# Nanobody mutations against a bacterial integron gene cassette protein

The target is an integron gene cassette protein from bacteria.

Target sequence: MRNLYTKSLEADIRQACNAAGASEPERNRDGILETTLADGETTVVIVPDEALRLVFKQDGKVTGTAALTGHMASPVMIALLLENANI

Starting nanobody, numbered sequentially like the target: QVQLQQSGGGLVQAGGSLRLSCAASGRGASRRAIGWFRQAPGKEREFVGGITGRTRFTTYADSVRGRFTISRDDAKATVYLQMNSLKPEDTAVYYCATADPTPSGGFFRFEIIWGQGTQVTVSS

Predicted starting complex, target first:
Amino acid sequence: MRNLYTKSLEADIRQACNAAGASEPERNRDGILETTLADGETTVVIVPDEALRLVFKQDGKVTGTAALTGHMASPVMIALLLENANI
Amino acid sequence: QVQLQQSGGGLVQAGGSLRLSCAASGRGASRRAIGWFRQAPGKEREFVGGITGRTRFTTYADSVRGRFTISRDDAKATVYLQMNSLKPEDTAVYYCATADPTPSGGFFRFEIIWGQGTQVTVSS
């Protein structure tokens, strides 16, 4: 069982998903959190790396990316990326 | 393309108050989530607080919780940072920020769009 997230980061991600109207994130087989945006068509993979990386997908294809470095990786900034994908 | 124009700021004595404004223009301006950041001399830019567009969810850094309040006026596409009970350690350049999806070679890349910055100086 791999936990790629600190407890505080995971809580921030879950709070951000809720604030953005996205689905409750679930771990995929690699232990990476995935959520579906309010449009019901976009899935987002949220990868903890040196930066927090977001990969947006529709129909299995990557449609966009974002990265938040340490001082930017707050619940509101994560939610900002999730909300602005629907604009 | 979205743009952010800041206003407000200035010099204030400790215990005083200021209100900063961040006005968005361009695509989706009235629906944007906005984050506030600050950067003191010699330090890294740090998160202060932010507000989402649709749900109006707010969050604050621990150092400002209870003293700073963020609100928005969607008709003016403007987000406000109300700063009360200011302390000398709040002295910094304050920036608002949002993210904008920009097409690039068949993909969208999200770019962080920054306001121009405004100086807040709190004297003791």

All structures and changes in binding described here are predictions, not measurements.

## CDR3 along the target's strand

Against the starting design, the first template, G28->A with F107->L likely ties on binding. In CDR1, A28 rests against target I87, which glycine only brushed. In CDR3, L107 keeps phenylalanine's contact with target V62 and adds T63. These small additions bring no evident benefit, and the template stands.

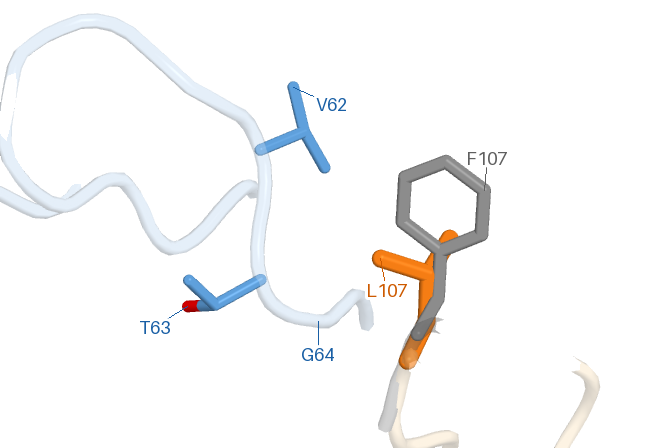
F107->L beside target V62, T63 and G64, with the old side chain gray, the new one orange and target residues blue. The close-ups each come from a single predicted structure, whose polar contacts are dashed; a bond that most other predictions lack is treated as absent in the text.

For F110->L, the predicted consequence is a gain in binding. Both side chains lie against target F56, A66, L81, N84 and A85, and the backbone remains hydrogen-bonded to T65. The contacts do not explain the gain, though leucine may fit this largely nonpolar pocket more comfortably than a rigid ring. This mutant becomes the template.

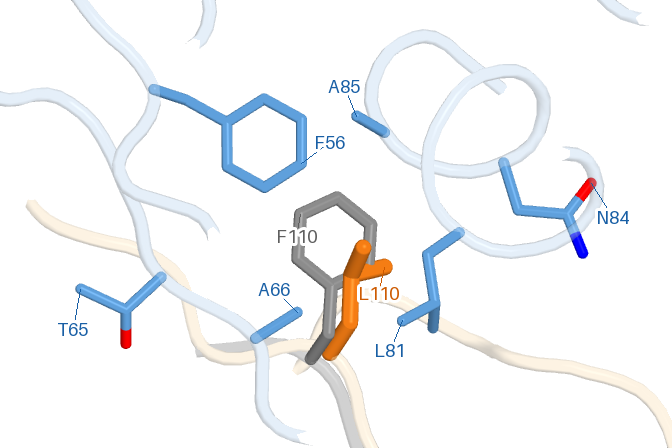
F110->L among target F56, T65, A66, L81, N84 and A85.

The predicted affinity of the mutant with F57->Y, F108->R and I112->T comes out far behind, and no reliable complex emerges. In the template, F57 of CDR2 lies on target Q15 and A19, F108 covers F56, T63, G64 and A85, and I112 grazes L68, M77 and L81. Each replacement is more polar, which plausibly suits these surfaces poorly, but none can be singled out. All are discarded.

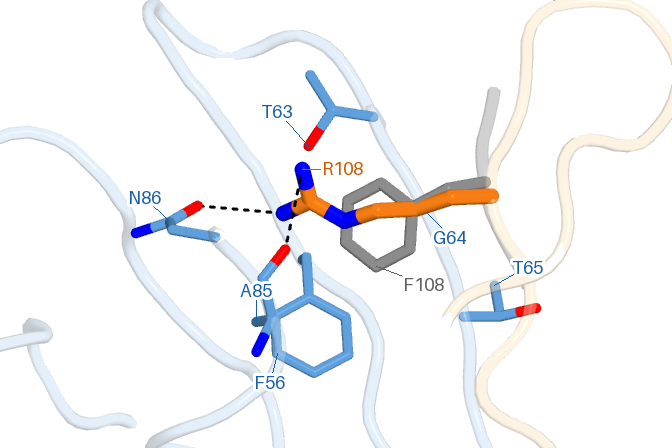
F108->R near target F56, T63, G64, T65 and A85.

## Facing the target's C-terminal helix

G35->W with A99->W is a probable severe impairment, again leaving no trustworthy bound structure. Binder G35 is just within reach of target L80, while A99 sits on L80 and makes a backbone hydrogen bond to N84. Tiny residues so near a helix may leave no room for tryptophan. The template is kept.

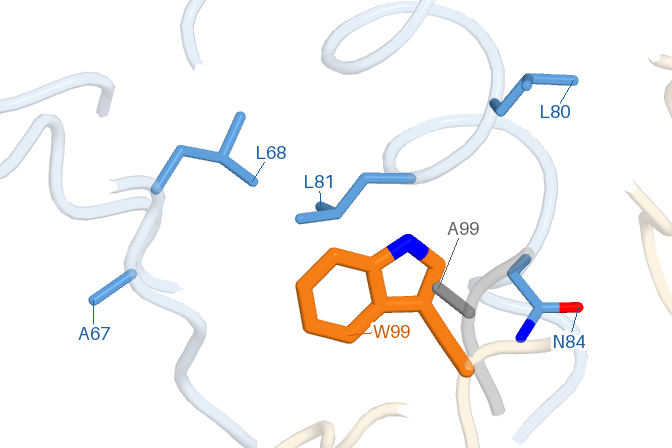
A99->W near target L68, L80, L81 and N84.

With A99->V alone, the modelled hold on the target loosens. Valine keeps the backbone bond to target N84 and extends its packing from L80 to L81 and N84, yet it is rejected. More contact need not mean better fit: the branched side chain probably crowds the helix.

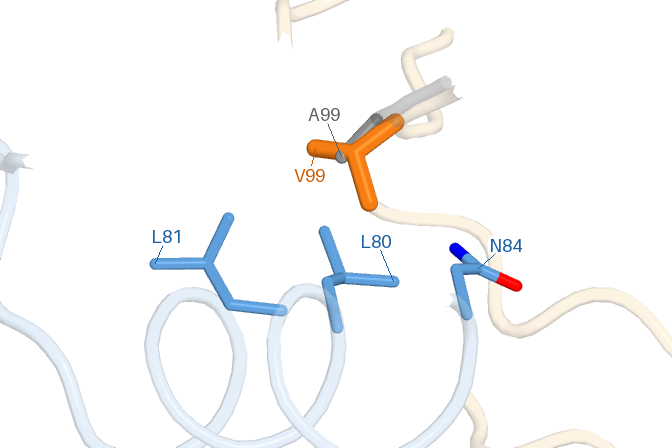
A99->V against target L80, L81 and N84.

Should P101->V be adopted, the target is expected to be held about equally tightly. Proline skims target N84 and I87, and valine skims N84 and A85. Neither engages the end of the helix firmly, and the template keeps proline.

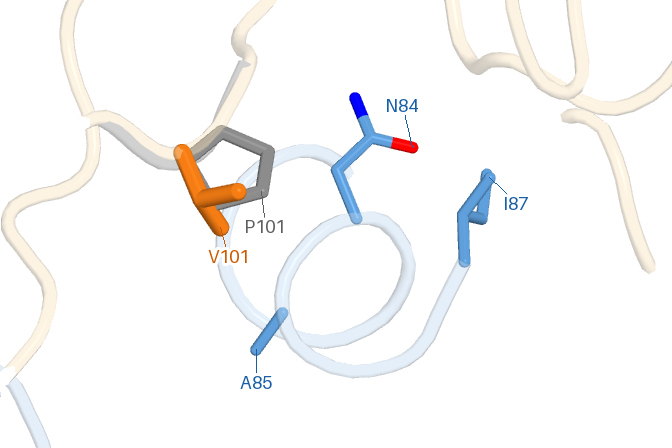
P101->V near target N84, A85 and I87.

## The strand edge and the end of the target chain

Against the template, R27->S with F108->Y and L110->F likely loses on binding. S27 gives up arginine's contact with target I87. Y108 preserves the backbone pairing with target T63 and T65 but no longer packs against F56 or T63. F110 makes the same contacts as leucine, but it undoes an earlier gain and so may contribute to the loss. The mutant is set aside.

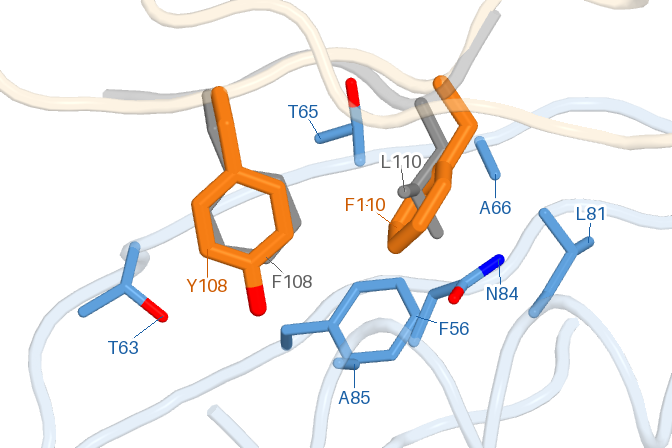
L110->F and F108->Y with target F56, T63, T65, A66, L81 and A85.

P101->K with F108->Y yields a predicted gain in complex formation. Lysine reaches target A85, packing against it and hydrogen-bonding to its backbone. Free carbonyls at the end of a helix are natural partners for such a donor. Y108 retains the strand pairing and covers target F56, T63 and G64, though no longer A85, while binder I112 settles onto target M77. Both mutations enter the template.

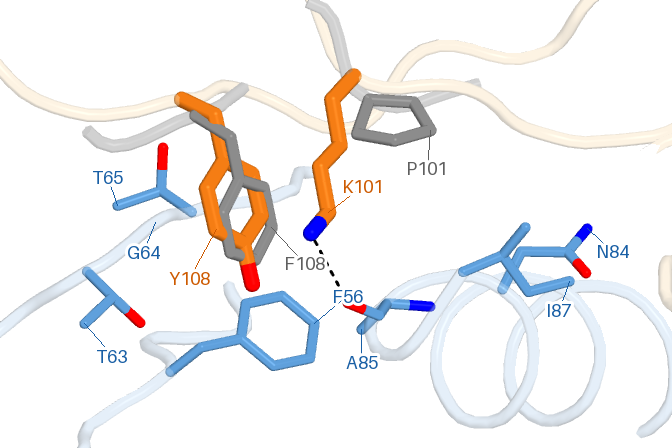
F108->Y and P101->K with target F56, T63, G64, T65 and A85.

In computed affinity, the mutant carrying R27->D, F57->I and Y108->M trails the template by a wide margin. D27 loses arginine's hydrogen bond to the backbone of target I87, and I57 only grazes N18 and A19, where the ring lay against A19. M108 keeps the strand pairing but packs only against target G64. Any of these losses could matter, and none of the mutations is retained.

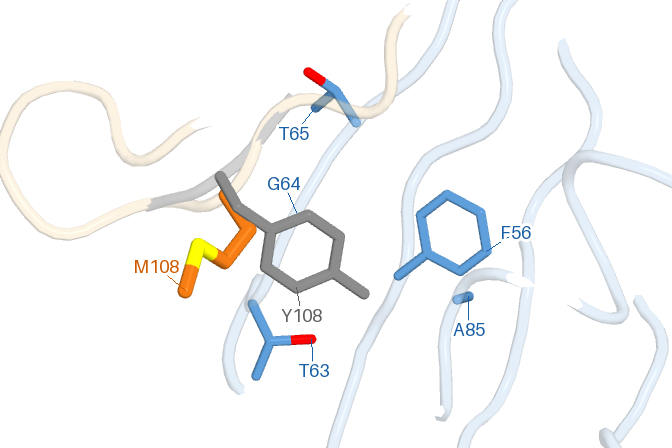
Y108->M beside target F56, T63, G64 and T65.

## The hydrophobic patch and the polar rim

I112->F is a probable improvement. Isoleucine contacts target M77 and L81, and phenylalanine spreads to L68 and M72 as well. The larger ring appears to fill available space among leucines and flexible methionines, which are good partners for an aromatic group. F112 joins the template.

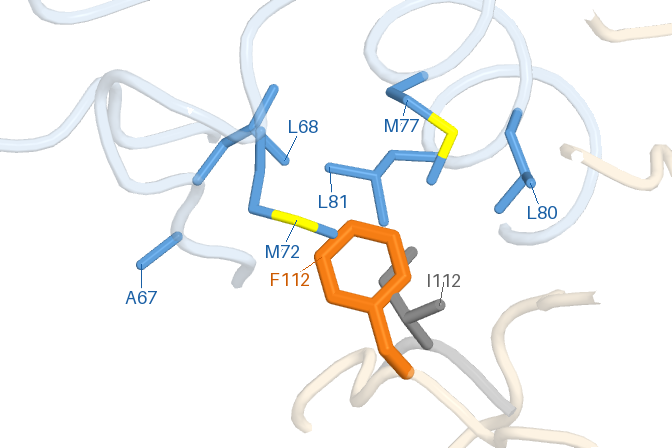
I112->F among target L68, M72, M77 and L81.

With R32->Y, G53->Y and R109->N, the predicted grip tightens. Y32 takes over arginine's packing on target I87, and Y53 keeps glycine's backbone bond to E83. N109 hydrogen-bonds to target T65, which arginine hardly reached, while binder R27 loses its bond to I87. The new bond to T65 may help, but it is not tested alone. All three mutations are carried forward.

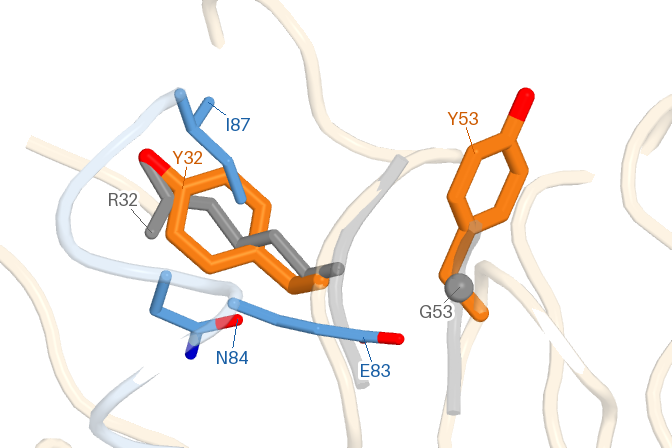
R32->Y and G53->Y near target E83, N84 and I87.

Should Y53->A be adopted, binding is predicted to stay much the same. The bond to target E83 comes from the binder's backbone and survives, so the ring seems dispensable. Binder R31 gains a bond to the backbone of target N86 without evident benefit. The template keeps Y53.

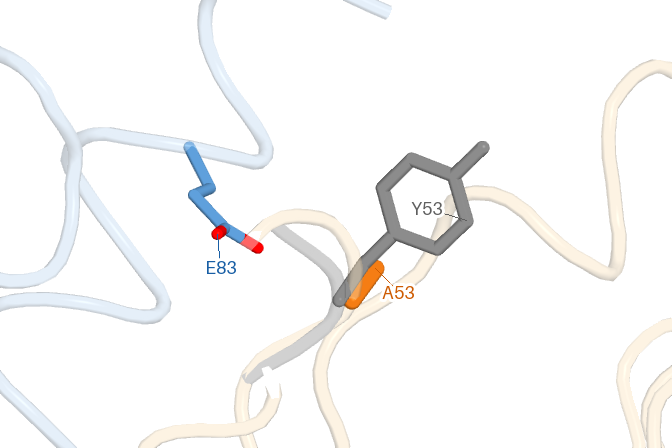
Y53->A beside target E83.

## Between the helix face and the strand

Against the template, I34->V with G50->D and L110->Y likely loses heavily. V34 and D50 remain at the fringe of target L80 and V76, respectively, although D50 brings a charge near a nonpolar surface. Y110 bonds to the backbone of target A85 but leaves A66 and L81, and framework residues F37 and F47 lose target M72 and S74. Poor fit of the ring or the charge may shift the binder, and the mutant is dropped.

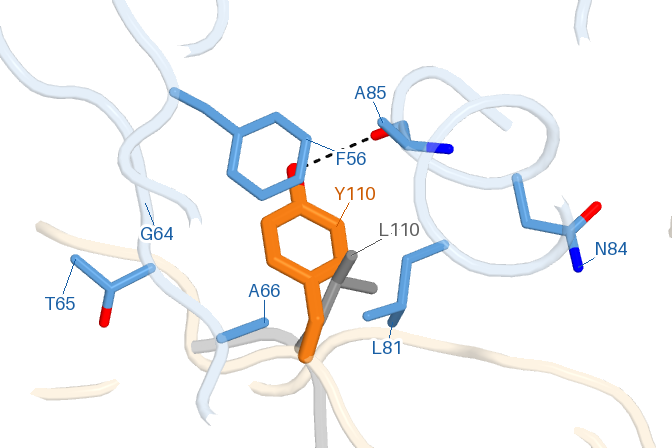
L110->Y among target F56, G64, T65, A66, L81 and A85.

The predicted consequence of A33->S, Y53->F and Y108->P is a large loss. S33 adds a hydrogen bond to target E83, and F53 preserves the existing backbone bond there. P108 loses the packing on target F56, T63 and G64 along with the backbone bond to T63. Proline has no amide hydrogen for strand pairing, making it the likeliest cause, though it is not isolated. The template stands.

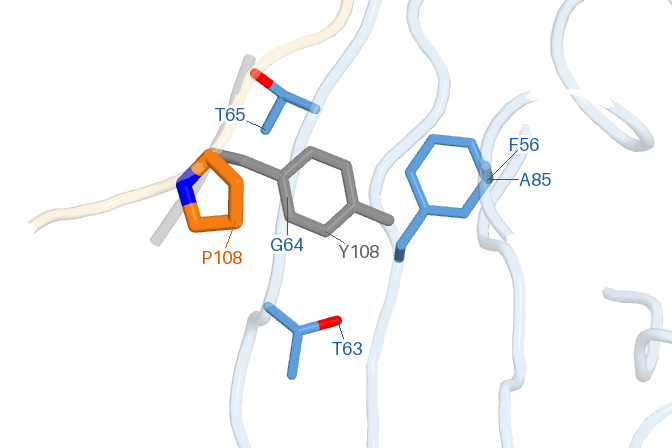
Y108->P beside target F56, T63, G64 and T65.

The modelled affinity of the I34->M mutant comes out about even. Either side chain makes only glancing contact with target L80, so this position seems to contribute little directly. I34 stays.

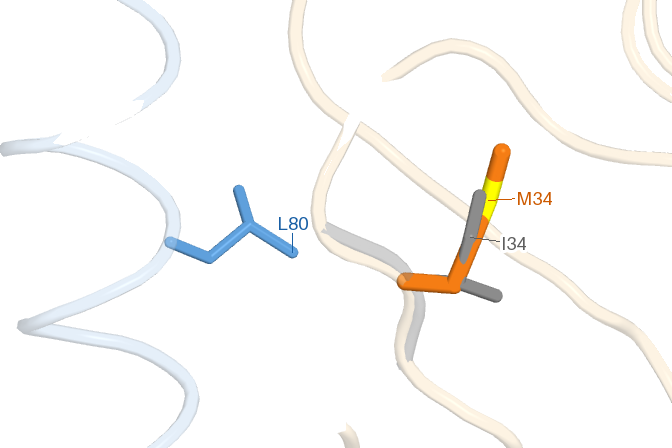
I34->M near target L80.

Y108->F is a probable wash, and Y108 is kept. Both rings cover target F56, T63 and G64, with the same backbone pairing to T63 and T65. The hydroxyl thus appears unnecessary, which suggests that K101 supplied the gain when it entered alongside Y108.

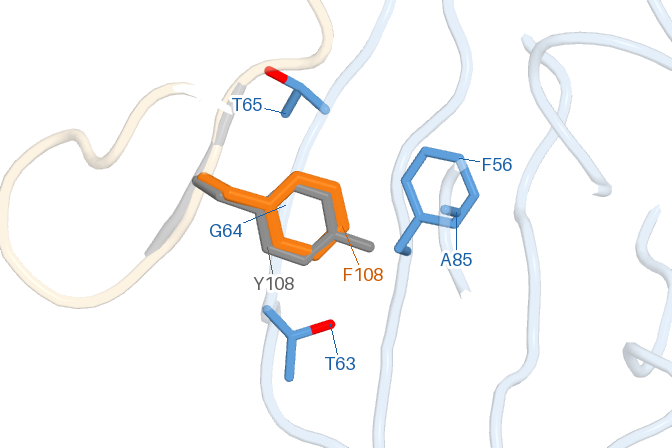
Y108->F against target F56, T63, G64 and T65.

With Y32->I and A99->H, the predicted hold loosens sharply. I32 still rests on target I87. H99 presses against target L80, L81 and N84 and hydrogen-bonds to N84, while binder R31, F47 and F57 lose contacts with target I87, S74 and P75, respectively. Crowding at position 99 would agree with the valine and tryptophan mutants, although I32 may share responsibility. Neither mutation is adopted.

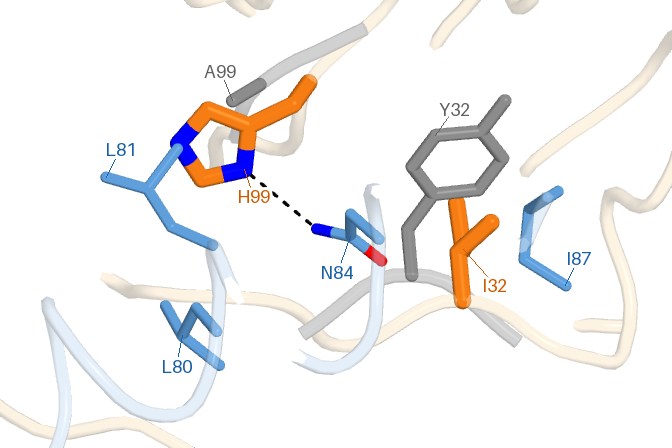
A99->H and Y32->I with target L80, L81, N84 and I87.

## What the target wants from a binder

The best design carries R32->Y, G53->Y, P101->K, F108->Y, R109->N, F110->L and I112->F. It has a confidently modelled interface and is predicted to bind far better than the starting nanobody.

Final sequence: QVQLQQSGGGLVQAGGSLRLSCAASGRGASRYAIGWFRQAPGKEREFVGGITYRTRFTTYADSVRGRFTISRDDAKATVYLQMNSLKPEDTAVYYCATADKTPSGGFYNLEFIWGQGTQVTVSS

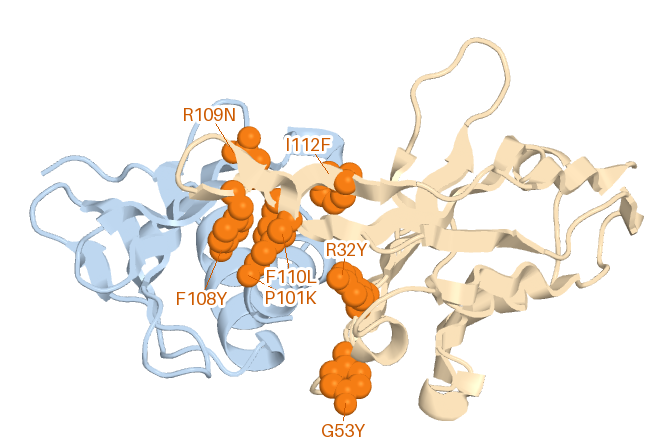
The final complex, with the target pale blue, the binder pale orange and side chains that differ from the start as orange spheres.

The predictions favor a CDR3 whose backbone pairs with target T63 and T65 through positions 108 and 110, with side chains sized to the nearby surfaces. Position 108 suits phenylalanine or tyrosine over target F56 and G64. Position 110 prefers leucine to phenylalanine in the pocket between target F56, A66, L81 and A85, whereas 112 benefits from phenylalanine against L68, M72, M77 and L81.

Along the helix, they favor alanine at binder position 99 and, less certainly, lysine at 101 to reach the backbone of target A85. Binder A33, T98 and A99 bond to target N84, and N109 to T65. Framework F37, F47 and W114, together with F57 in CDR2, cover the surface from target M72 to M77. Positions 34 and 53 tolerate the changes tested singly.

Bulk at binder position 99 is the clearest thing to avoid. On evidence from combined mutations only, the predictions also disfavor proline or nonaromatic residues at 108, tyrosine at 110, replacing F57, and adding bulk or charge at glycines 35 and 50.